# Side-chain changes in a nanobody designed against Spo0A

The starting design was a 119-residue nanobody directed at sporulation initiation factor Spo0A from an unclassified Clostridium, possibly a single domain of that protein.

Target sequence: MKTAKKVEHLIRRLGANGSYIGFHFTVAAVTKSIKDRRLLLYITKGVYLEVALENNTTVKCVERDIRTVIEVIWKYGDRELLNLVAGRELKEKPNNREFIDMLARFVEEEEPESRDAAITEADIKEDIKEADIKEDP

Starting nanobody: QVKLEESGGGLVQAGRSLRLSCAASEHTIRRYTLGWFRQAPGKERESVAVIRSPSGSTSYADSVKGRFTISRDNAKKTLYLQMNSLKPEDTAVYYCAAKGIFDPEFSSWGQGTQVTVSS

Co-folded model of the target and the binder:
């Protein structure tokens, strides 16, 4: 099964589908991150920009629409599968970077990182803050 | 790929019970949908019971509903089939099998264990 089809299959099992615009963006983001993990290190200029260009939309829309898919999965999806993918019992909704990273690792059959390891690249977190991509309440 | 090994087969009188075990490799079995299949002489292999990952939901062939119970022990990396009220028609080689999240069908199989039910 091709990588993109594996990613699509997993996201459907988690509880999202093609009725969400962000579904396609999420599949693309995870697939691109599998092929080049550096795109996730610089999420705004990397994976979001590539998805936005391919879909004739903005980085801000890509970020928001992916976040919405993750919210749907968190609230209404298969939490047991999400925890299996994460490799731990999640206590709070993962952010976009965490979600994309853990799905990419799971699809590649890499061992899941611990919760601390999954988000311990501090430079990556600082890039997220500088991007001004996330819609804060 | 998970490696599987069945045990617990043998000769048993009709109406009695038997428990099959399937030992998995050192990986966690929680990632896999697991199943028991059987093949009687001259017949095609058929599914008996399935336990799905990660929920643990189960399905059974009509011929065994109410008599057989599939279960797993993630800590012991072992799949079980409890077979109660055995009938001569249950005589077969029993296989355990595993299906990963991305597999379209069961792809990892044990070597099988013989179950023979005498009247």
């Amino acid at each position: 099964m091709k990588t993109a089809k594996k990613v699509e299959h997993l996201i459907r099992r988690l509880g999202a589908n093609g009725s969400y615009i962000g579904f396609h963006f999420t599949v693309a983001a995870v697939t691109k991150s599998i092929k080049d993990r550096r795109l996730l290190l610089y999420i705004t200029k990397g994976v979001y920009l590539e998805v936005a260009l391919e879909n004739n939309t903005t980085v801000k829309c890509v970020e928001r629409d992916i976040r919405t898919v993750i919210e749907v999965i968190w609230k209404y999806g298969d939490r047991e599968l999400l925890n299996l993918v994460a490799g731990r019992e999640l206590k709070e909704k993962p952010n976009n970077r965490e979600f994309i990273d853990m799905l990419a690792r799971f699809v590649e059959e890499e061992e899941p990182e611990s919760r601390d390891a999954a988000i311990t690249e501090a430079d990556i977190k600082e890039d997220i803050k500088e991007a001004d991509i996330k819609e804060d309440p | 790929q998970v490696k599987l090994e069945e045990s617990g087969g043998g000769l048993v009188q009709a109406g009695r019970s038997l428990r099959l075990s399937c030992a998995a490799s050192e990986h966690t079995i929680r990632r896999y949908t697991l199943g028991w299949f059987r093949q009687a002489p001259g017949k095609e292999r058929e599914s008996v019971a399935v336990i799905r990952s990660p929920s643990g939901s189960t399905s059974y062939a009509d011929s065994v509903k109410g008599r057989f119970t599939i279960s797993r022990d993630n800590a012991k990396k072992t799949l079980y089939l409890q077979m109660n009220s055995l009938k001569p028609e249950d005589t077969a080689v029993y296989y355990c099998a595993a299906k990963g999240i991305f597999d379209p069908e069961f792809s990892s199989w044990g070597q099988g264990t013989q179950v023979t039910v005498s009247s």

Residues are numbered sequentially along each chain, without an antibody scheme. All structures and effects on binding described here were computed, not measured.

The nanobody sat against the target's helices. In CDR3, Phe102 packed on target Lys6, His9, Leu10, Phe106 and Val107, while Ile101 touched Phe106 and made a backbone hydrogen bond to His9. Pro54 in CDR2 rested on target Glu80, Leu81 and Leu84, and Arg31 in CDR1 lay against target Phe106. Each variant was built on, and compared with, the best design so far.

## S55T/F102W

Binder Ser55, which grazed target Glu80, became threonine, and the well-packed Phe102 became tryptophan. The pair was predicted to impair binding severely. No reliable pose emerged; the larger indole may have fitted poorly, but the two changes could not be separated.

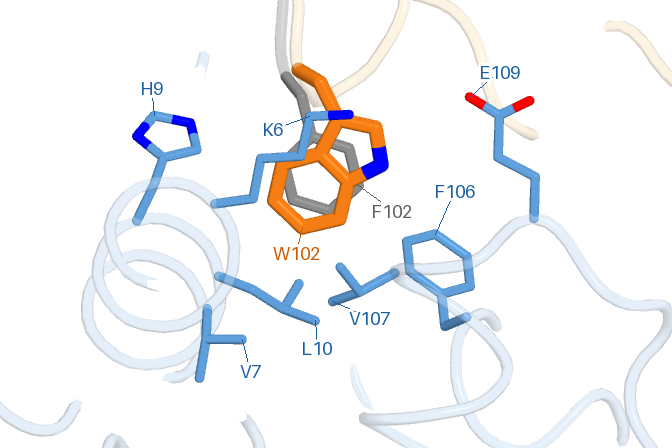
F102W overlaid on the earlier pose near Lys6, His9, Leu10 and Phe106, with the old side chain gray, the new one orange and target residues blue. The close-ups each come from a single predicted structure, whose polar contacts are dashed; the description keeps to bonds found in a majority of the models.

## I29F

Ile29 in CDR1, which had no steady target contact, became phenylalanine. This change was expected to enhance affinity and was carried forward. Phe29 made no steady contact either, while the pose shifted and binder Phe102 left target Val107. The contacts did not explain the gain, though an effect on loop shape was possible.

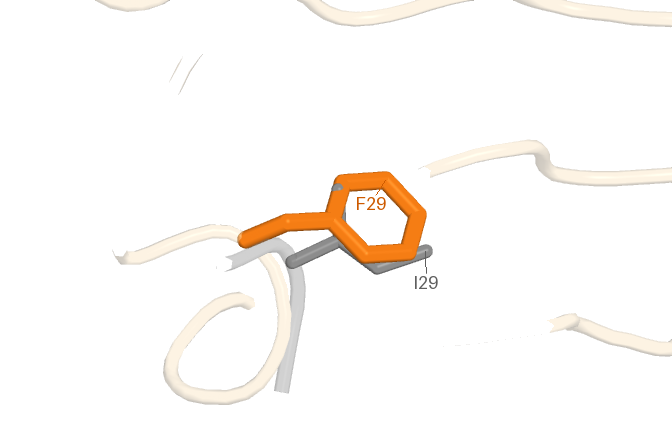
I29F, with the old binder overlaid on the new pose and no target residue close enough to draw.

## S53I

Ser53 in CDR2, only brushing target Arg13 and Leu84, was replaced by isoleucine. Binding was predicted to be impaired. The nanobody adopted a different pose in which Ile53 touched the same residues just as lightly, so the added bulk apparently bought no packing here.

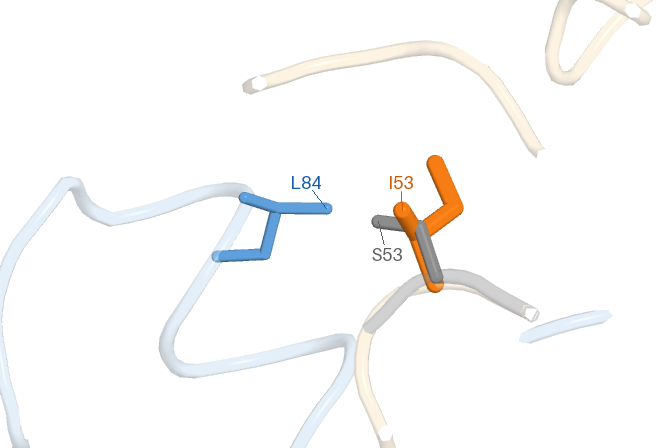
S53I near target Leu84, with the old binder overlaid on the new pose.

## S53A/F102Y

Ser53 became alanine, and binder Phe102, then packed on target Lys6, His9, Leu10, Phe106 and Glu110, became tyrosine. A large reduction in affinity was expected. Ala53 had no steady contact, and Tyr102 kept only Lys6 and His9. Its hydroxyl may have suited the nonpolar site poorly, although the alanine could also have contributed.

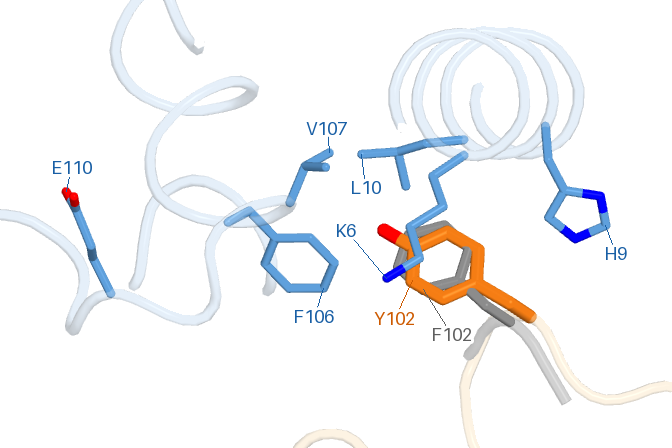
F102Y with target Lys6, His9, Leu10 and Phe106.

## R31K

Lysine replaced binder Arg31, which by now packed on target Leu84, Phe106 and Glu109, hydrogen-bonded to the Phe106 backbone and formed salt bridges with Glu109 and Glu110. The change was predicted to impair binding. In a shifted pose, Lys31 retained Leu84, Phe106 and the Glu110 bridge but lost Glu109 and the hydrogen bond. A single amine probably could not serve as many partners as a guanidinium group.

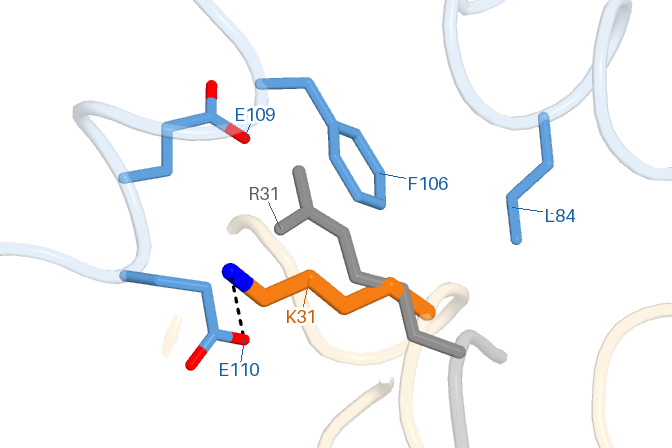
R31K with target Leu84, Phe106, Glu109 and Glu110.

## S55Y/F102Y

Tyrosines replaced both binder Ser55, at the edge of target Glu80, and Phe102, seated by target Leu10 and Phe106. Affinity was expected to fall sharply. The complex could not be placed with confidence, leaving the cause uncertain, though Tyr102 had now appeared in two unfavorable pairs.

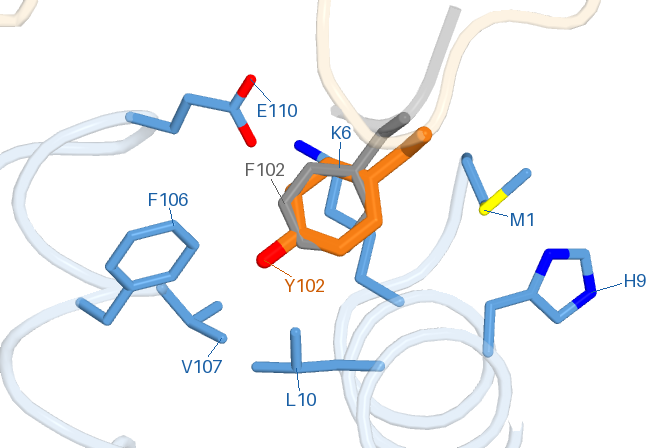
F102Y among target Lys6, His9, Leu10, Phe106 and Val107.

## R31S

Binder Arg31, with its packing and its bridges to target Glu109 and Glu110, was shortened to serine. This was expected to reduce affinity. Ser31 touched Phe106 and hydrogen-bonded to Glu110, and a shift brought binder His27 and Thr28 against target Arg115 and Glu110, respectively. These contacts apparently did not replace arginine's reach and charge.

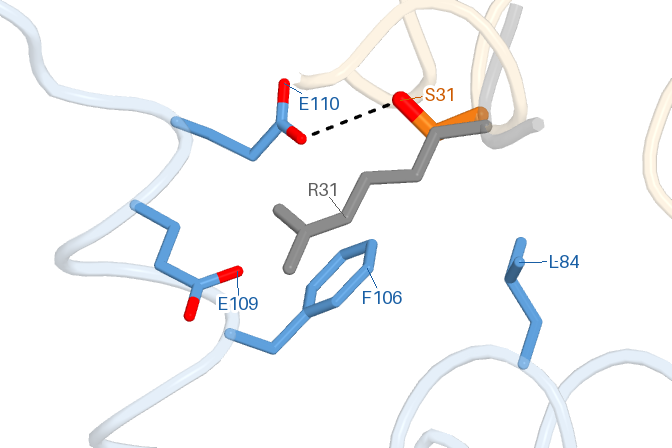
R31S with target Leu84, Phe106, Glu109 and Glu110.

## S53D

Aspartate replaced binder Ser53, which lay loosely beside target Arg13 and Leu84. The prediction was a severe impairment of binding. No dependable pose was found; placing a carboxylate beside the leucine may have cost more than the nearby arginine could repay.

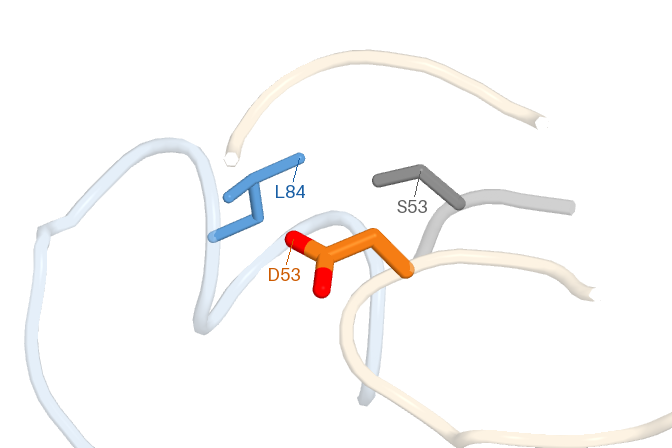
S53D beside target Leu84.

## S53V/P54A

The lightly engaged Ser53 became valine, and binder Pro54, resting on target Glu80, Leu81 and Leu84, became alanine. Together they were expected to reduce affinity greatly. The pose differed, with Val53 lacking steady contact and Ala54 merely grazing Leu84. Losing proline's packing and rigidity was a plausible cause, though not an isolated one.

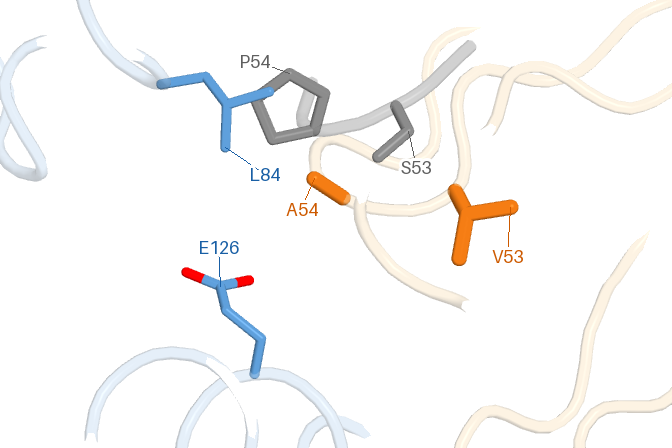
S53V/P54A with target Leu84 and Glu126, the old binder overlaid on the new pose.

## R31D/P54I

Binder Arg31, paired with target Glu109 and Glu110, became aspartate, while Pro54, on target Leu81 and Leu84, became isoleucine. Binding was predicted to suffer heavily. The pose was unresolved, but repulsion from the glutamates and distortion of CDR2 were both plausible.

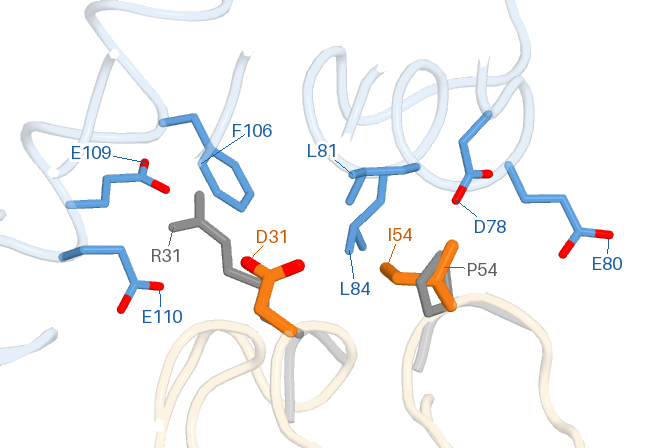
R31D/P54I overlaid on the earlier pose near target Leu81, Leu84, Glu109 and Glu110.

## H27R/I101F

His27 in CDR1, barely reaching target Glu109, became arginine. Binder Ile101, which touched target Phe106 and bonded to His9 through its backbone, became phenylalanine. The pair was predicted to improve binding, and both changes were kept. Arg27 formed a salt bridge with target Glu111, Phe101 packed on target Leu10, Arg13, Leu81 and Phe106, and binder Phe102 regained Val107. Charge pairing and fuller hydrophobic packing could each have helped.

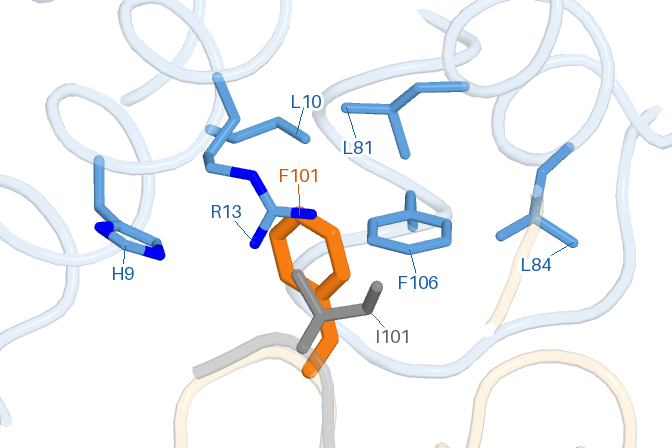
I101F with target His9, Leu10, Arg13, Leu81 and Phe106.

## F101Y/F102Y

Tyrosine replaced both the newly introduced Phe101 and binder Phe102, which lay on target Lys6, His9, Phe106 and Val107. Affinity was expected to be reduced. The pose shifted: Tyr101 packed on target His9, Leu10, Leu81 and Phe106, but Tyr102 held only Lys6, hydrogen-bonding to its backbone. The lost packing again suggested a poor fit for tyrosine at 102.

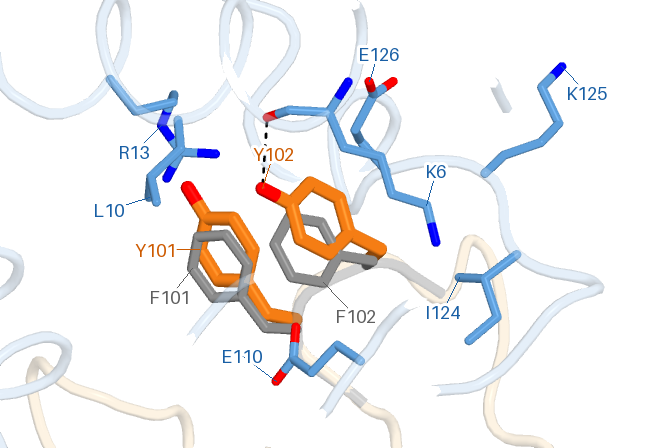
F101Y/F102Y near target Lys6, Leu10 and Arg13, with the old binder overlaid on the new pose.

## R27N/R31G

Binder Arg27, bridged to target Glu111, became asparagine. Glycine replaced Arg31, which packed on target Leu84 and Phe106 and bonded to the backbones of Phe106 and Glu110. These changes were predicted to impair binding greatly. Asn27 lost steady contact and Gly31 only skimmed Leu84 and Glu110, although the shifted pose brought binder Phe102 onto Glu110. Removing two positive charges probably weakened the hold on this acidic loop.

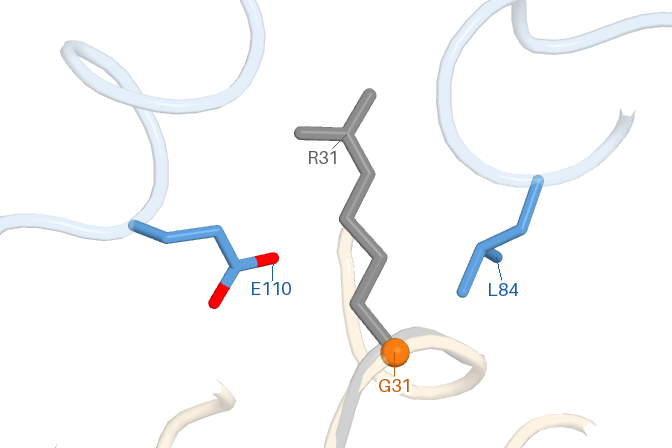
R31G near target Leu84 and Glu110, with the old binder overlaid on the new pose.

## S55A

Binder Ser55, still just touching target Glu80, became alanine. Predicted binding was essentially unchanged, and serine was retained. Ala55 made the same faint contact, suggesting that the hydroxyl contributed little.

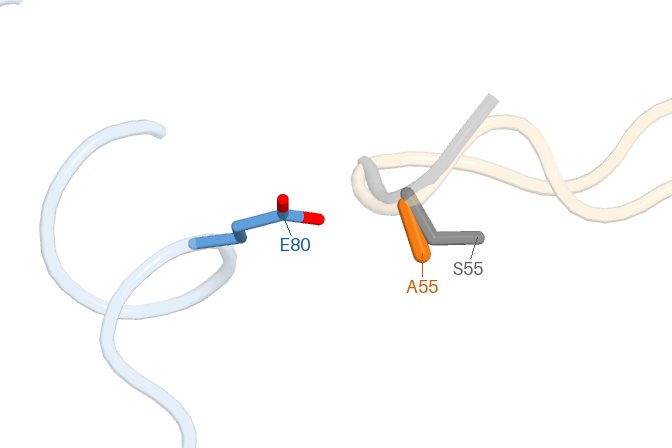
S55A beside target Glu80.

## S53I/S55R

Binder Ser53 and Ser55, in marginal contact with target Leu84 and Glu80 respectively, became isoleucine and arginine. This variant was expected to enhance affinity and became the best design so far. Ile53 packed on Leu84, while Arg55 lay along Glu80 and formed a salt bridge with target Asp78. Binder Arg30 gained a hydrogen bond to the Leu84 backbone as Arg31 lost its bond to Phe106. Since S53I alone had been unfavorable earlier, its fit may have depended on Arg55 or on the intervening changes.

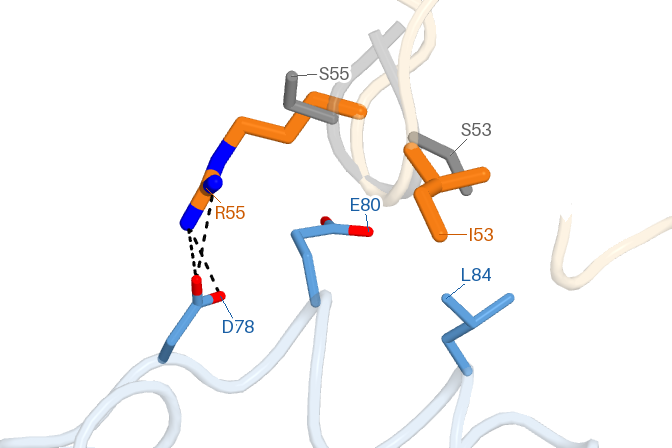
S53I/S55R with target Asp78, Glu80 and Leu84.

## T28R/P54R

Arginines replaced binder Thr28, which packed on target Glu110, and Pro54, which covered target Glu80, Leu81 and Leu84. A severe loss of affinity was expected. No credible pose remained. Despite the nearby acids, a long charged side chain may have been unsuited to proline's seat on the leucines.

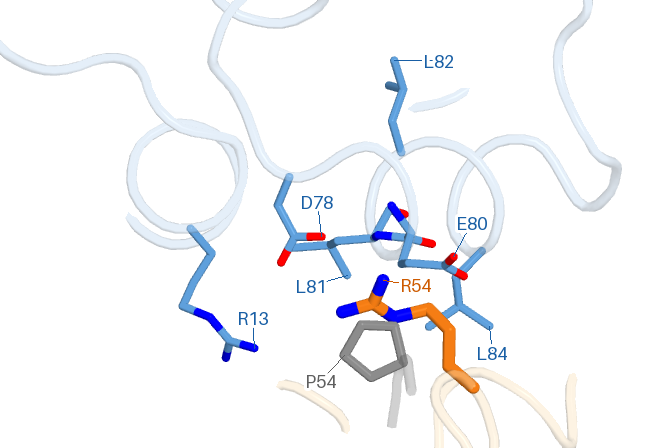
P54R overlaid on the earlier pose near target Asp78, Glu80, Leu81 and Leu84.

## R55V/F101L

Binder Arg55, bridged to target Asp78, became valine, and Phe101, spanning target His9, Leu10, Arg13, Leu81 and Phe106, became leucine. The variant was predicted to impair binding markedly. Val55 kept only Glu80 and Leu101 only Phe106. Binder Arg31 exchanged its bond to the Glu110 backbone for a salt bridge with Glu109, apparently too little to offset these losses.

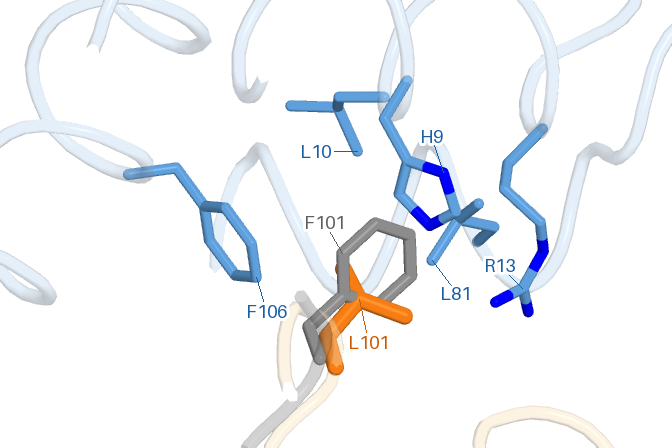
F101L with target His9, Leu10, Arg13, Leu81 and Phe106.

## P54G/D103S

Binder Pro54, on target Glu80, Leu81 and Leu84, became glycine, and Asp103 in CDR3, without a steady partner, became serine. The pair was expected to reduce affinity substantially. In a different pose, Gly54 had no stable contact and Ser103 barely met target Glu110. A more flexible CDR2, stripped of proline's packing, was a likely contributor.

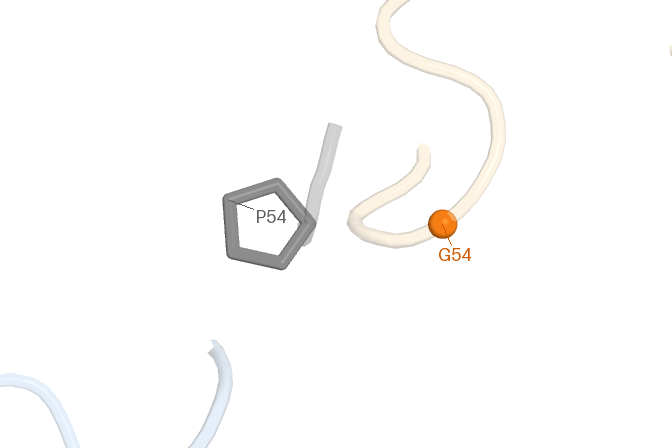
P54G, with the old binder overlaid on the new pose and no target residue close enough to draw.

## The final design and the target's preferences

The best design overall carried H27R/I29F/S53I/S55R/I101F. Its interface was modelled confidently, and it was predicted to bind far better than the starting nanobody.

Final nanobody: QVKLEESGGGLVQAGRSLRLSCAASERTFRRYTLGWFRQAPGKERESVAVIRIPRGSTSYADSVKGRFTISRDNAKKTLYLQMNSLKPEDTAVYYCAAKGFFDPEFSSWGQGTQVTVSS

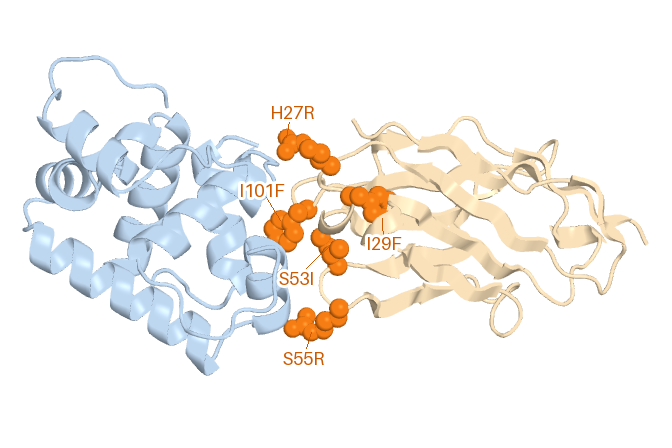
The final complex, with the target pale blue, the binder pale orange and side chains differing from the start as orange spheres.

The predictions favored a hydrophobic center flanked by arginines. Phenylalanines at binder positions 101 and 102 covered the helical surface around target His9, Leu10, Leu81, Phe106 and Val107. Pro54 held target Leu81 and Leu84, supported by Ile53 in the presence of Arg55. At the edges, Arg55 paired with target Asp78, while Arg27 and Arg31 met the acidic loop from Glu109 to Glu111. Phe29 was favored without any steady target contact.

The predictions argued against aspartate at 53 and against replacing Arg31, even with lysine. They also disfavored every variant that replaced Pro54, Phe101 or Phe102, although these positions were only ever changed in pairs. Overall, they favored keeping the rings in the center nonpolar and placing long, positive side chains where they could reach the target's acids without displacing that packing.